# Fitting an antibody to a PepSY domain surface

A protein surface that mixes charges, hydroxyl groups and exposed backbone with small nonpolar patches poses a chemical problem: a binder must replace the hydrogen bonds of displaced water while fitting closely against the hydrocarbon. The strands and loops of this site, on a PepSY domain-containing protein from Thermoproteaceae, presented such a mixture.

Target sequence: MYYYEEAPIAAMGRTPAEARVYKYVECSVVEKSATALTAMCKPNTLIKIYKQEGEGVEYVVEFTDTDTGLTEKYRVDLSTAVVIRRYLESRSR

Starting antibody Fv: VH: QVQLQESGPGLVAPSQSLSITCTVSGFSLSSYLMNWVRQPPGKGLEWLGMILQDGTAVYNSALKSRLSISKDNSKSQVFLKMNSLHTDDTARYYCARLPASSMDYWGQGTTLTVSS VL: DIVLTQSPASLSASVGETVTITCRASGNVYNRLAWYQQKQGKSPQLLVYYGSKLADGVPSRFSGSGSGTQYSLKINSLQPDDFGSYYCQHSVLLPYTFGGGTKLEIK

Backbone model:
Amino acid sequence: MYYYEEAPIAAMGRTPAEARVYKYVECSVVEKSATALTAMCKPNTLIKIYKQEGEGVEYVVEFTDTDTGLTEKYRVDLSTAVVIRRYLESRSR
Amino acid sequence: QVQLQESGPGLVAPSQSLSITCTVSGFSLSSYLMNWVRQPPGKGLEWLGMILQDGTAVYNSALKSRLSISKDNSKSQVFLKMNSLHTDDTARYYCARLPASSMDYWGQGTTLTVSS
Amino acid sequence: DIVLTQSPASLSASVGETVTITCRASGNVYNRLAWYQQKQGKSPQLLVYYGSKLADGVPSRFSGSGSGTQYSLKINSLQPDDFGSYYCQHSVLLPYTFGGGTKLEIK
């Protein structure tokens, strides 16, 4: 079973998606473009950011747990998407 | 009963494209992450990519410019396409489902030979 | 990329013996380490996941152990059906990678 745990760096996050992302320390970015990014973070989480097509200009941050196969989606604004993208890139390698 | 079965062209010329289909039964594609793995003759295993539940895919970066993975949940099929084939792409190609961060069921595999 | 180094690359053993195969990771895999058996001409079969959990239908003479970067597969009381190739695999980062394999031969 996997659980979400808040950490000191998560206290600096302004949104639930940011707070969750900040718990991941080591990742690999496997795809990126102007509007999308995919990273795999240890131990078992795929994180995707993409611009949602259709209604409005919103981004989605998806967390896929490779232990369960379940995906949880967060709708975020552009500024949040940019912060999360930069964070994931900084944790990659 | 969980089953996966790959089908493909068998023999293809260099520079052409590969299309392999994985047909599954006994489970719903909408509930599992699906993977493609290949094995050159007499060699080890190489992960190619994985398709997520939302139908988007992630790829091994070494091959990603040439790969496309997609699926059709209603037909219980996962597809692998690979462009610009080389003789080095000769291998047995497997699909596998991934629960618990591991590949619990694999298809029998289909052999691709890339030869002039 | 996380590199998995298996030892030994090949191994000869007799029916009834106990053997141990090791897998060393270049970074922490947090027990997301699986072991597969592949018999000649067949597809891989999952033996162990999460480092130590046996997959359904796998005989209890197989056991996985380890943590961090060091993992082992132990096969007690080898049977004729156990000869073949064994691969470890991690799933903590992309790409997923396999070890180079260990060929277990009868002798």

Every structure and binding outcome here was computed, and none was measured. Antibody residues are marked HC (heavy chain) or LC (light chain) and numbered sequentially along each chain; unmarked residues belong to the target. Each mutant was built from the running best, initially the starting Fv, and compared with it.

## HC p.Leu33Tyr + p.Thr56Val with LC p.Asn28Arg + p.Leu93Phe

With these mutations applied, contact with the target was predicted to weaken sharply. HC Leu33 had packed against Thr64, Thr66 and Gly69, and LC Leu93 against Cys27 and Lys42. HC Thr56 had hydrogen-bonded to Lys48, and the LC Asn28 backbone to Lys42. No reliable complex emerged, so no single mutation could be blamed.

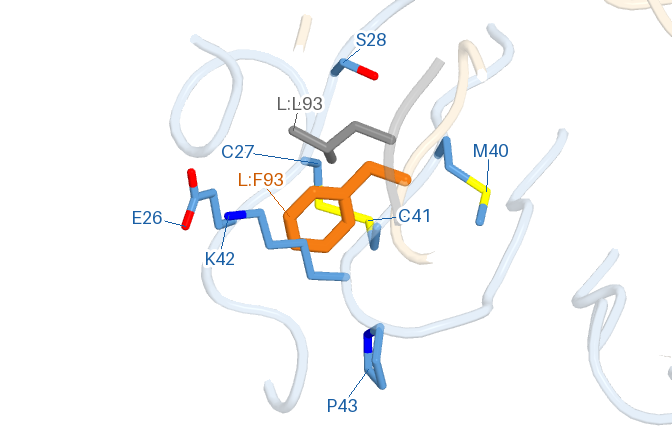
LC p.Leu93Phe is overlaid on the earlier pose near Cys27, Met40 and Lys42, with the old side chain gray, the new one orange and target residues blue. Throughout, dashed lines are the polar contacts of just the one model drawn; the text follows the consensus of the predictions, so the two can differ.

## HC p.Asp54His with LC p.Gly27Asp + p.Leu93Tyr

The modelled complex bound far less tightly than the running best. In CDR-H2, HC Asp54 had sat near the like-charged Glu62, while LC Gly27 had grazed Lys42. Both replacements looked electrostatically reasonable, yet combined with a bulkier LC Tyr93 they gave no dependable pose.

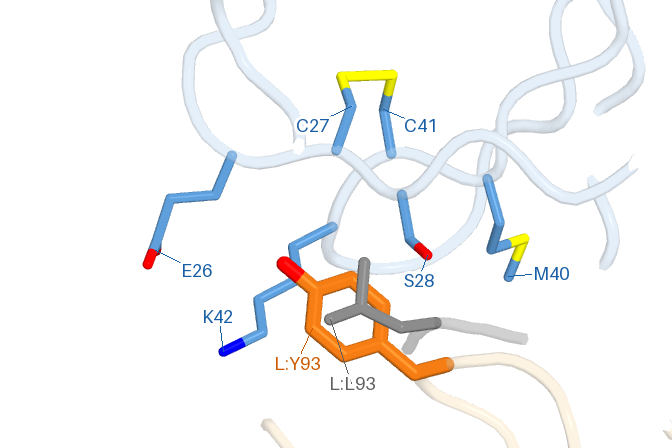
LC p.Leu93Tyr is shown with Cys27, Met40 and Lys42.

## HC p.Ala100Arg

Against the target, HC p.Ala100Arg made for a better predicted binder and became the running best. This CDR-H3 position kept its backbone hydrogen bond to Asp67, while HC Ser101 lost its bond to the Asp67 backbone. A positive charge near that acidic residue may have helped, but no new salt bridge appeared to explain the gain.

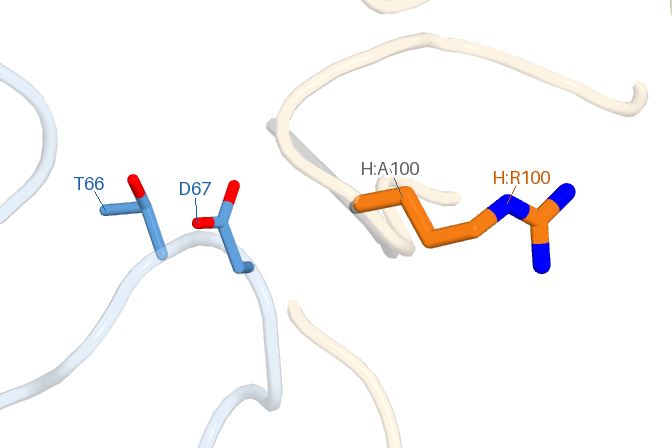
HC p.Ala100Arg is shown with Thr66 and Asp67.

## LC p.Leu93Phe

Predicted affinity for LC p.Leu93Phe fell steeply. The CDR-L3 leucine had rested on Cys27 and Lys42, and the mutant could not be placed with confidence. The rigid ring perhaps lacked room among these particular neighbors.

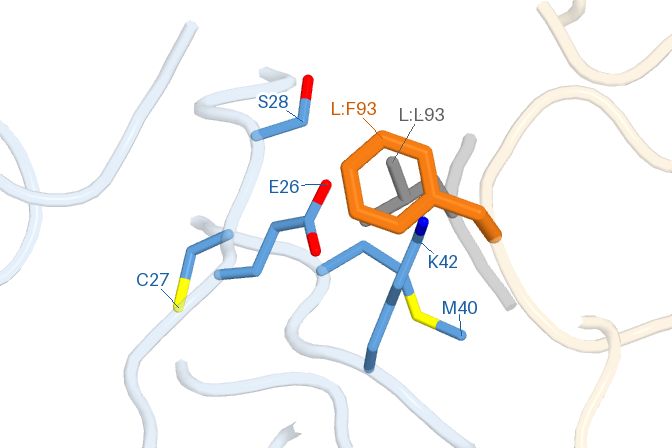
LC p.Leu93Phe is shown with Cys27, Met40 and Lys42.

## HC p.Val58Leu

With HC p.Val58Leu applied, predicted binding stayed about the same. Either hydrophobic side chain packed against Leu46 from CDR-H2, and an added contact between LC Leu93 and Met40 brought no clear benefit. The mutation was not retained.

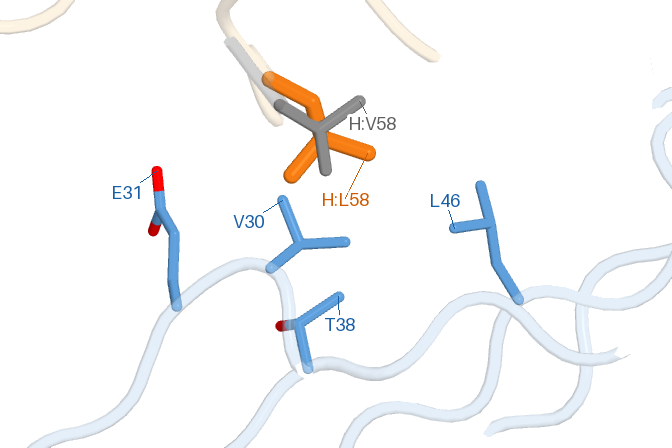
HC p.Val58Leu is shown with Thr38 and Leu46.

## HC p.Leu98Pro

The HC p.Leu98Pro complex was predicted to bind much less tightly than the running best. The leucine had only brushed Thr66, yet the mutant had no credible pose. Proline restricts the backbone and removes an amide hydrogen, which may have distorted CDR-H3.

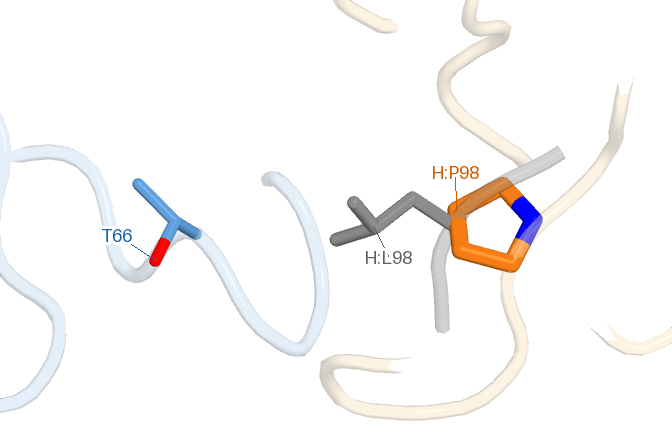
HC p.Leu98Pro is shown with Thr66.

## HC p.Leu98Asn + p.Ser101Leu with LC p.Tyr30Asp

This combination made for a far worse predicted binder, with no trustworthy pose. HC Ser101 had hydrogen-bonded to Thr66 and Asp67, and leucine has no hydroxyl to offer them. The mutant also replaced HC Leu98 beside Thr66 and the LC Tyr30 ring lying on Lys42 and Pro43, leaving several possible causes.

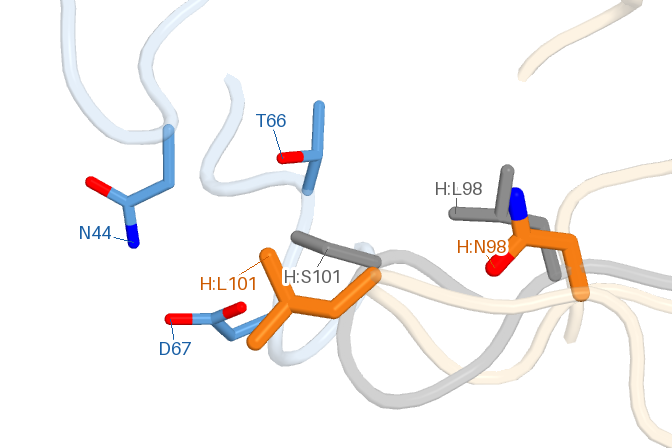
HC p.Ser101Leu + p.Leu98Asn is overlaid on the earlier pose near Asn44, Thr66 and Asp67.

## HC p.Thr56Leu with LC p.Tyr50Thr + p.Leu93Ile

Predicted affinity dropped heavily, and the binding mode became uncertain. HC Thr56 had hydrogen-bonded to Lys48, which a leucine side chain cannot do. LC Tyr50 had both packed against and bonded to Asp67, probably beyond threonine's reach. Isoleucine also altered the branching of LC Leu93 against Cys27 and Lys42.

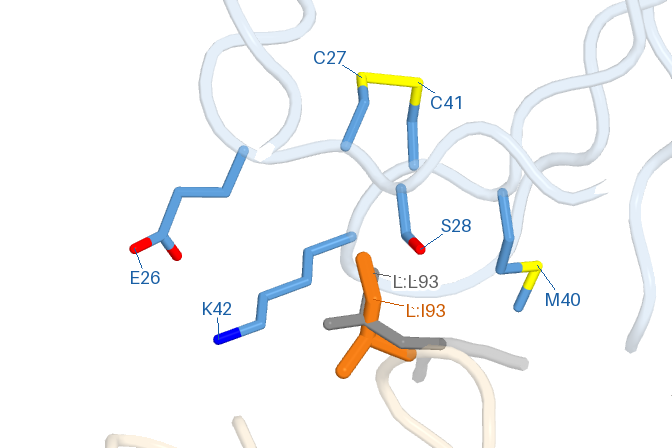
LC p.Leu93Ile is shown with Cys27, Met40 and Lys42.

## HC p.Gln53Thr with LC p.Tyr30Asn + p.Leu93Trp

With these mutations applied, contact was predicted to weaken. HC Thr53 kept glutamine's bond to the Gly69 backbone and added one to Thr71. LC Asn30 gave up tyrosine's packing on Pro43 but hydrogen-bonded to Lys42, and LC Trp93 spread onto Glu26, Ser28 and Met40. Losses elsewhere may have outweighed these gains: HC Val58 left Leu46, LC Arg32 left Asn44 and LC Val92 left Pro43.

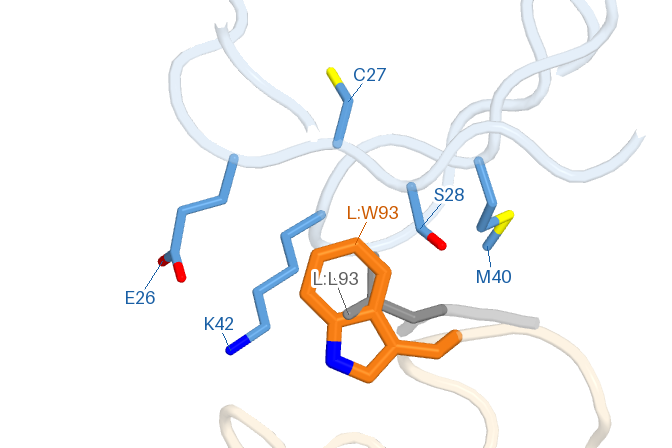
LC p.Leu93Trp is shown with Glu26, Cys27, Ser28, Met40 and Lys42.

## HC p.Leu33Thr

The HC p.Leu33Thr complex was predicted to bind far less tightly than the running best, and its pose was unresolved. In CDR-H1, leucine had covered Thr66 and Gly69. Shorter and more polar, threonine probably filled that space poorly.

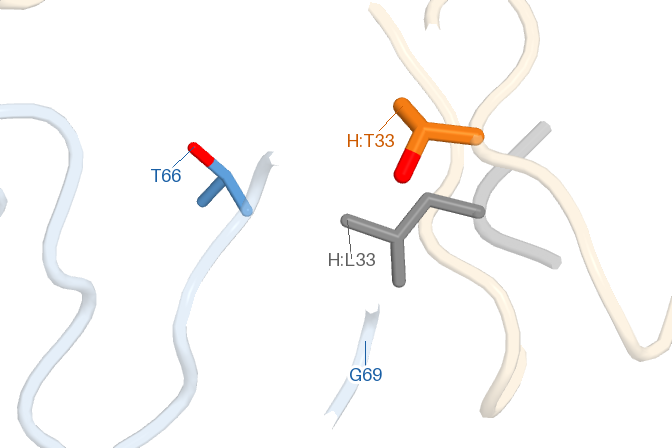
HC p.Leu33Thr is shown with Thr66 and Gly69.

## HC p.Leu98His + p.Arg100Glu + p.Ser101Gly with LC p.Tyr96Asn

These mutations made for a much poorer predicted binder, without a convincing pose. HC Glu100 would bring negative charge toward Asp67, and HC Gly101 lacked the hydroxyl that had engaged Thr66 and Asp67. HC Leu98 and LC Tyr96, both lightly touching Thr66, changed too, so the effects could not be separated.

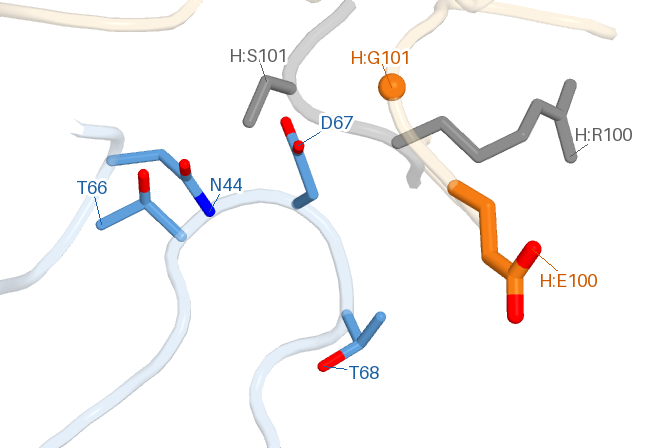
HC p.Ser101Gly + p.Arg100Glu is shown with Asn44, Thr66 and Asp67.

## HC p.Arg100Ser

Predicted affinity for HC p.Arg100Ser went down markedly. Serine lost the backbone bond to Asp67 and merely skimmed that loop, while HC Gln53 and HC Ser101 lost bonds to the Gly69 and Thr66 backbones. Because uncharged alanine had held the Asp67 bond, a shift in loop geometry seemed a likelier explanation than lost charge alone.

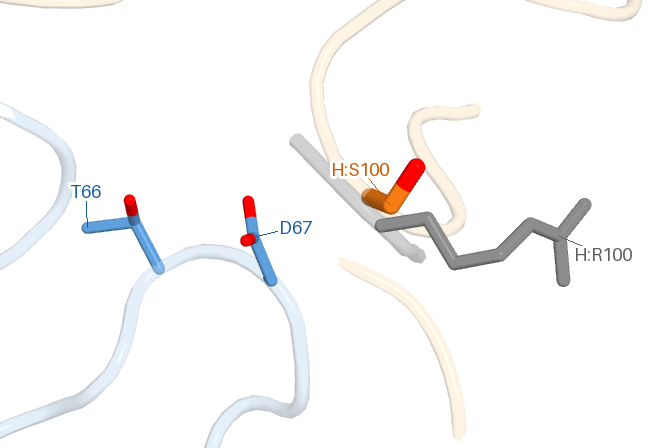
HC p.Arg100Ser is shown with Thr66 and Asp67.

## HC p.Leu33Ser + p.Gln53Leu + p.Ser101His with LC p.Gly27Trp

With this set applied, modelled binding weakened greatly and no reliable pose remained. HC Leu33 and HC Gln53 had both contacted Gly69, and their replacements reversed the polarity at each position. Rings at HC 101, beside Thr66 and Asp67, and at LC 27, near Lys42, may also have caused crowding.

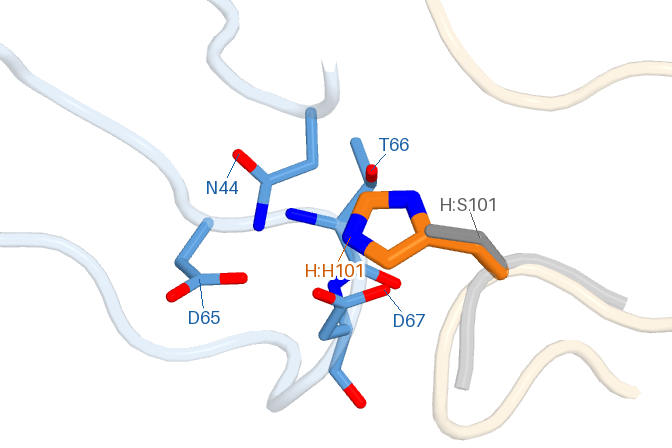
HC p.Ser101His is overlaid on the earlier pose near Asn44, Thr66 and Asp67.

## HC p.Pro99Val with LC p.Tyr30Asn + p.Leu93Phe

The modelled complex bound more tightly than the running best and replaced it. LC Phe93 extended leucine's packing to Glu26, Ser28 and Met40, and LC Asn30 hydrogen-bonded to Lys42. HC Val99, like proline, only grazed Asp67, while HC Asp54 gained a salt bridge to Lys73.

The same phenylalanine had fared badly alone. Aromatic residues at LC 93 gave confident poses only alongside LC Asn30, suggesting that removing tyrosine made room around Lys42, although no mutant isolated this from the heavy-chain changes.

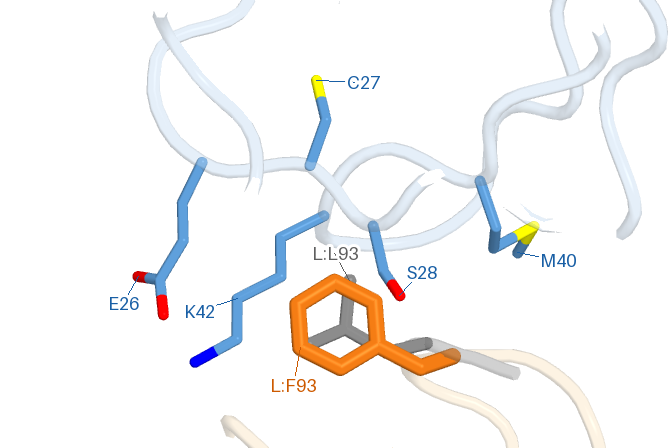
LC p.Leu93Phe is shown with Glu26, Cys27, Ser28, Met40 and Lys42.

## HC p.Leu33Pro + p.Ala57His with LC p.Arg32Ser

This combination made for a far weaker predicted binder that could not be placed reliably. It removed the HC Leu33 side chain from Thr64, Thr66 and Gly69, and the LC Arg32 charge from its salt bridge with Asp67. Either loss could have mattered, as could added bulk at HC 57 near Lys48.

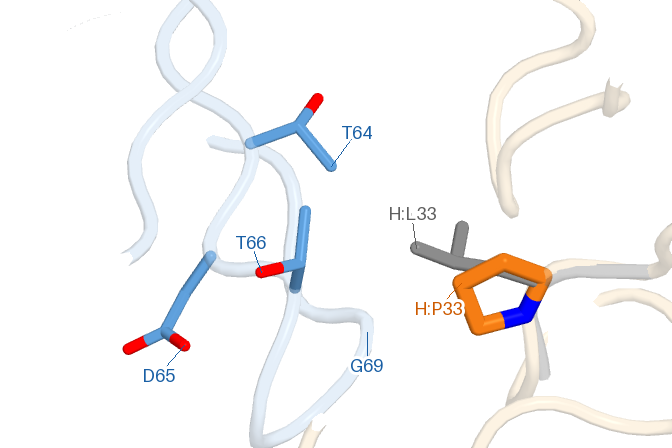
HC p.Leu33Pro is overlaid on the earlier pose near Thr64, Thr66 and Gly69.

## HC p.Gln53Pro + p.Asp54Ser + p.Val58Leu with LC p.Val29Ile

Predicted affinity went up, making this mutant the running best. HC Ser54 gave up the Lys73 salt bridge but replaced a like-charge approach to Glu62 with a hydrogen bond, a plausible source of the gain. HC Pro53 packed on Gly69 without glutamine's hydrogen bond, and HC Leu58 reached Thr38 as well as Leu46. LC 29 made no steady contact before or after. The credit belonged to the set.

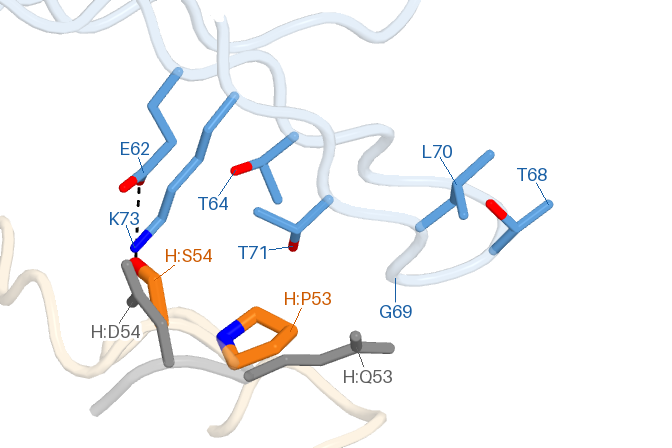
HC p.Gln53Pro + p.Asp54Ser is shown with Glu62, Gly69, Thr71 and Lys73.

## HC p.Leu33Ile + p.Pro53Ser with LC p.Arg32Leu

With these mutations applied, contact was predicted to weaken, and the running best stood. HC Ile33 preserved packing on Thr64 and Thr66, and HC Ser53 added hydrogen bonds to Gly69 and Thr71. However, LC Leu32 lost arginine's salt bridge to Asp67 and its hold on Pro43, while HC Ser101 loosened from Thr66. Those losses probably dominated.

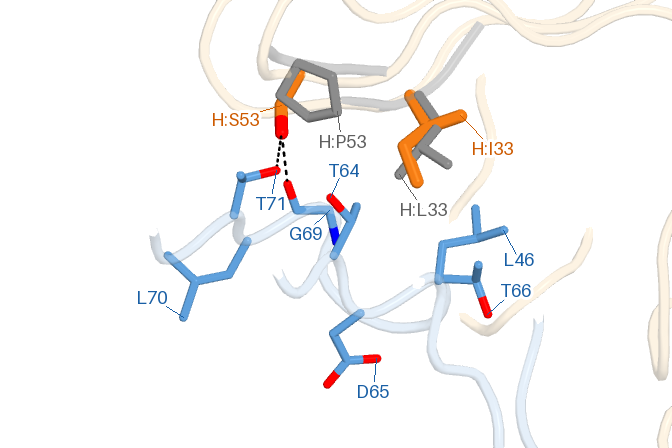
HC p.Leu33Ile + p.Pro53Ser is shown with Thr64, Thr66, Gly69 and Thr71.

## What this target asks of a binder

The best design carried HC p.Gln53Pro + p.Asp54Ser + p.Val58Leu + p.Pro99Val + p.Ala100Arg with LC p.Val29Ile + p.Tyr30Asn + p.Leu93Phe. It was predicted to bind far better than the start, with a confidently modelled interface.

Final sequence: VH: QVQLQESGPGLVAPSQSLSITCTVSGFSLSSYLMNWVRQPPGKGLEWLGMILPSGTALYNSALKSRLSISKDNSKSQVFLKMNSLHTDDTARYYCARLVRSSMDYWGQGTTLTVSS VL: DIVLTQSPASLSASVGETVTITCRASGNINNRLAWYQQKQGKSPQLLVYYGSKLADGVPSRFSGSGSGTQYSLKINSLQPDDFGSYYCQHSVFLPYTFGGGTKLEIK

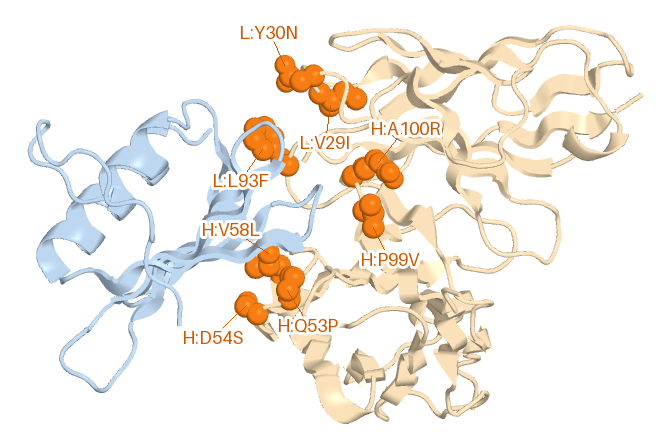
The final complex shows the target in pale blue, the binder in pale orange and the side chains that differ from the start as orange spheres.

Around Thr66 and Asp67, the predictions favored a polar network: arginine at HC 100, a small hydroxyl at HC 101, positive charge at LC 32 and tyrosine at LC 50. Aliphatic side chains at HC 33, 52, 58 and 98 supplied packing on Leu46, Thr64 and Thr66, while hydroxyls at HC 54 and 56 met Glu62 and Lys48. Around Cys27, Met40 and Lys42, the favored design paired LC Phe93 with the small, polar LC Asn30.

The predictions argued against threonine at HC 33, proline at HC 98, serine at HC 100 and phenylalanine at LC 93 while LC Tyr30 remained. Replacing HC Ser101, LC Arg32 or LC Tyr50 also looked costly, though each was changed only in combination.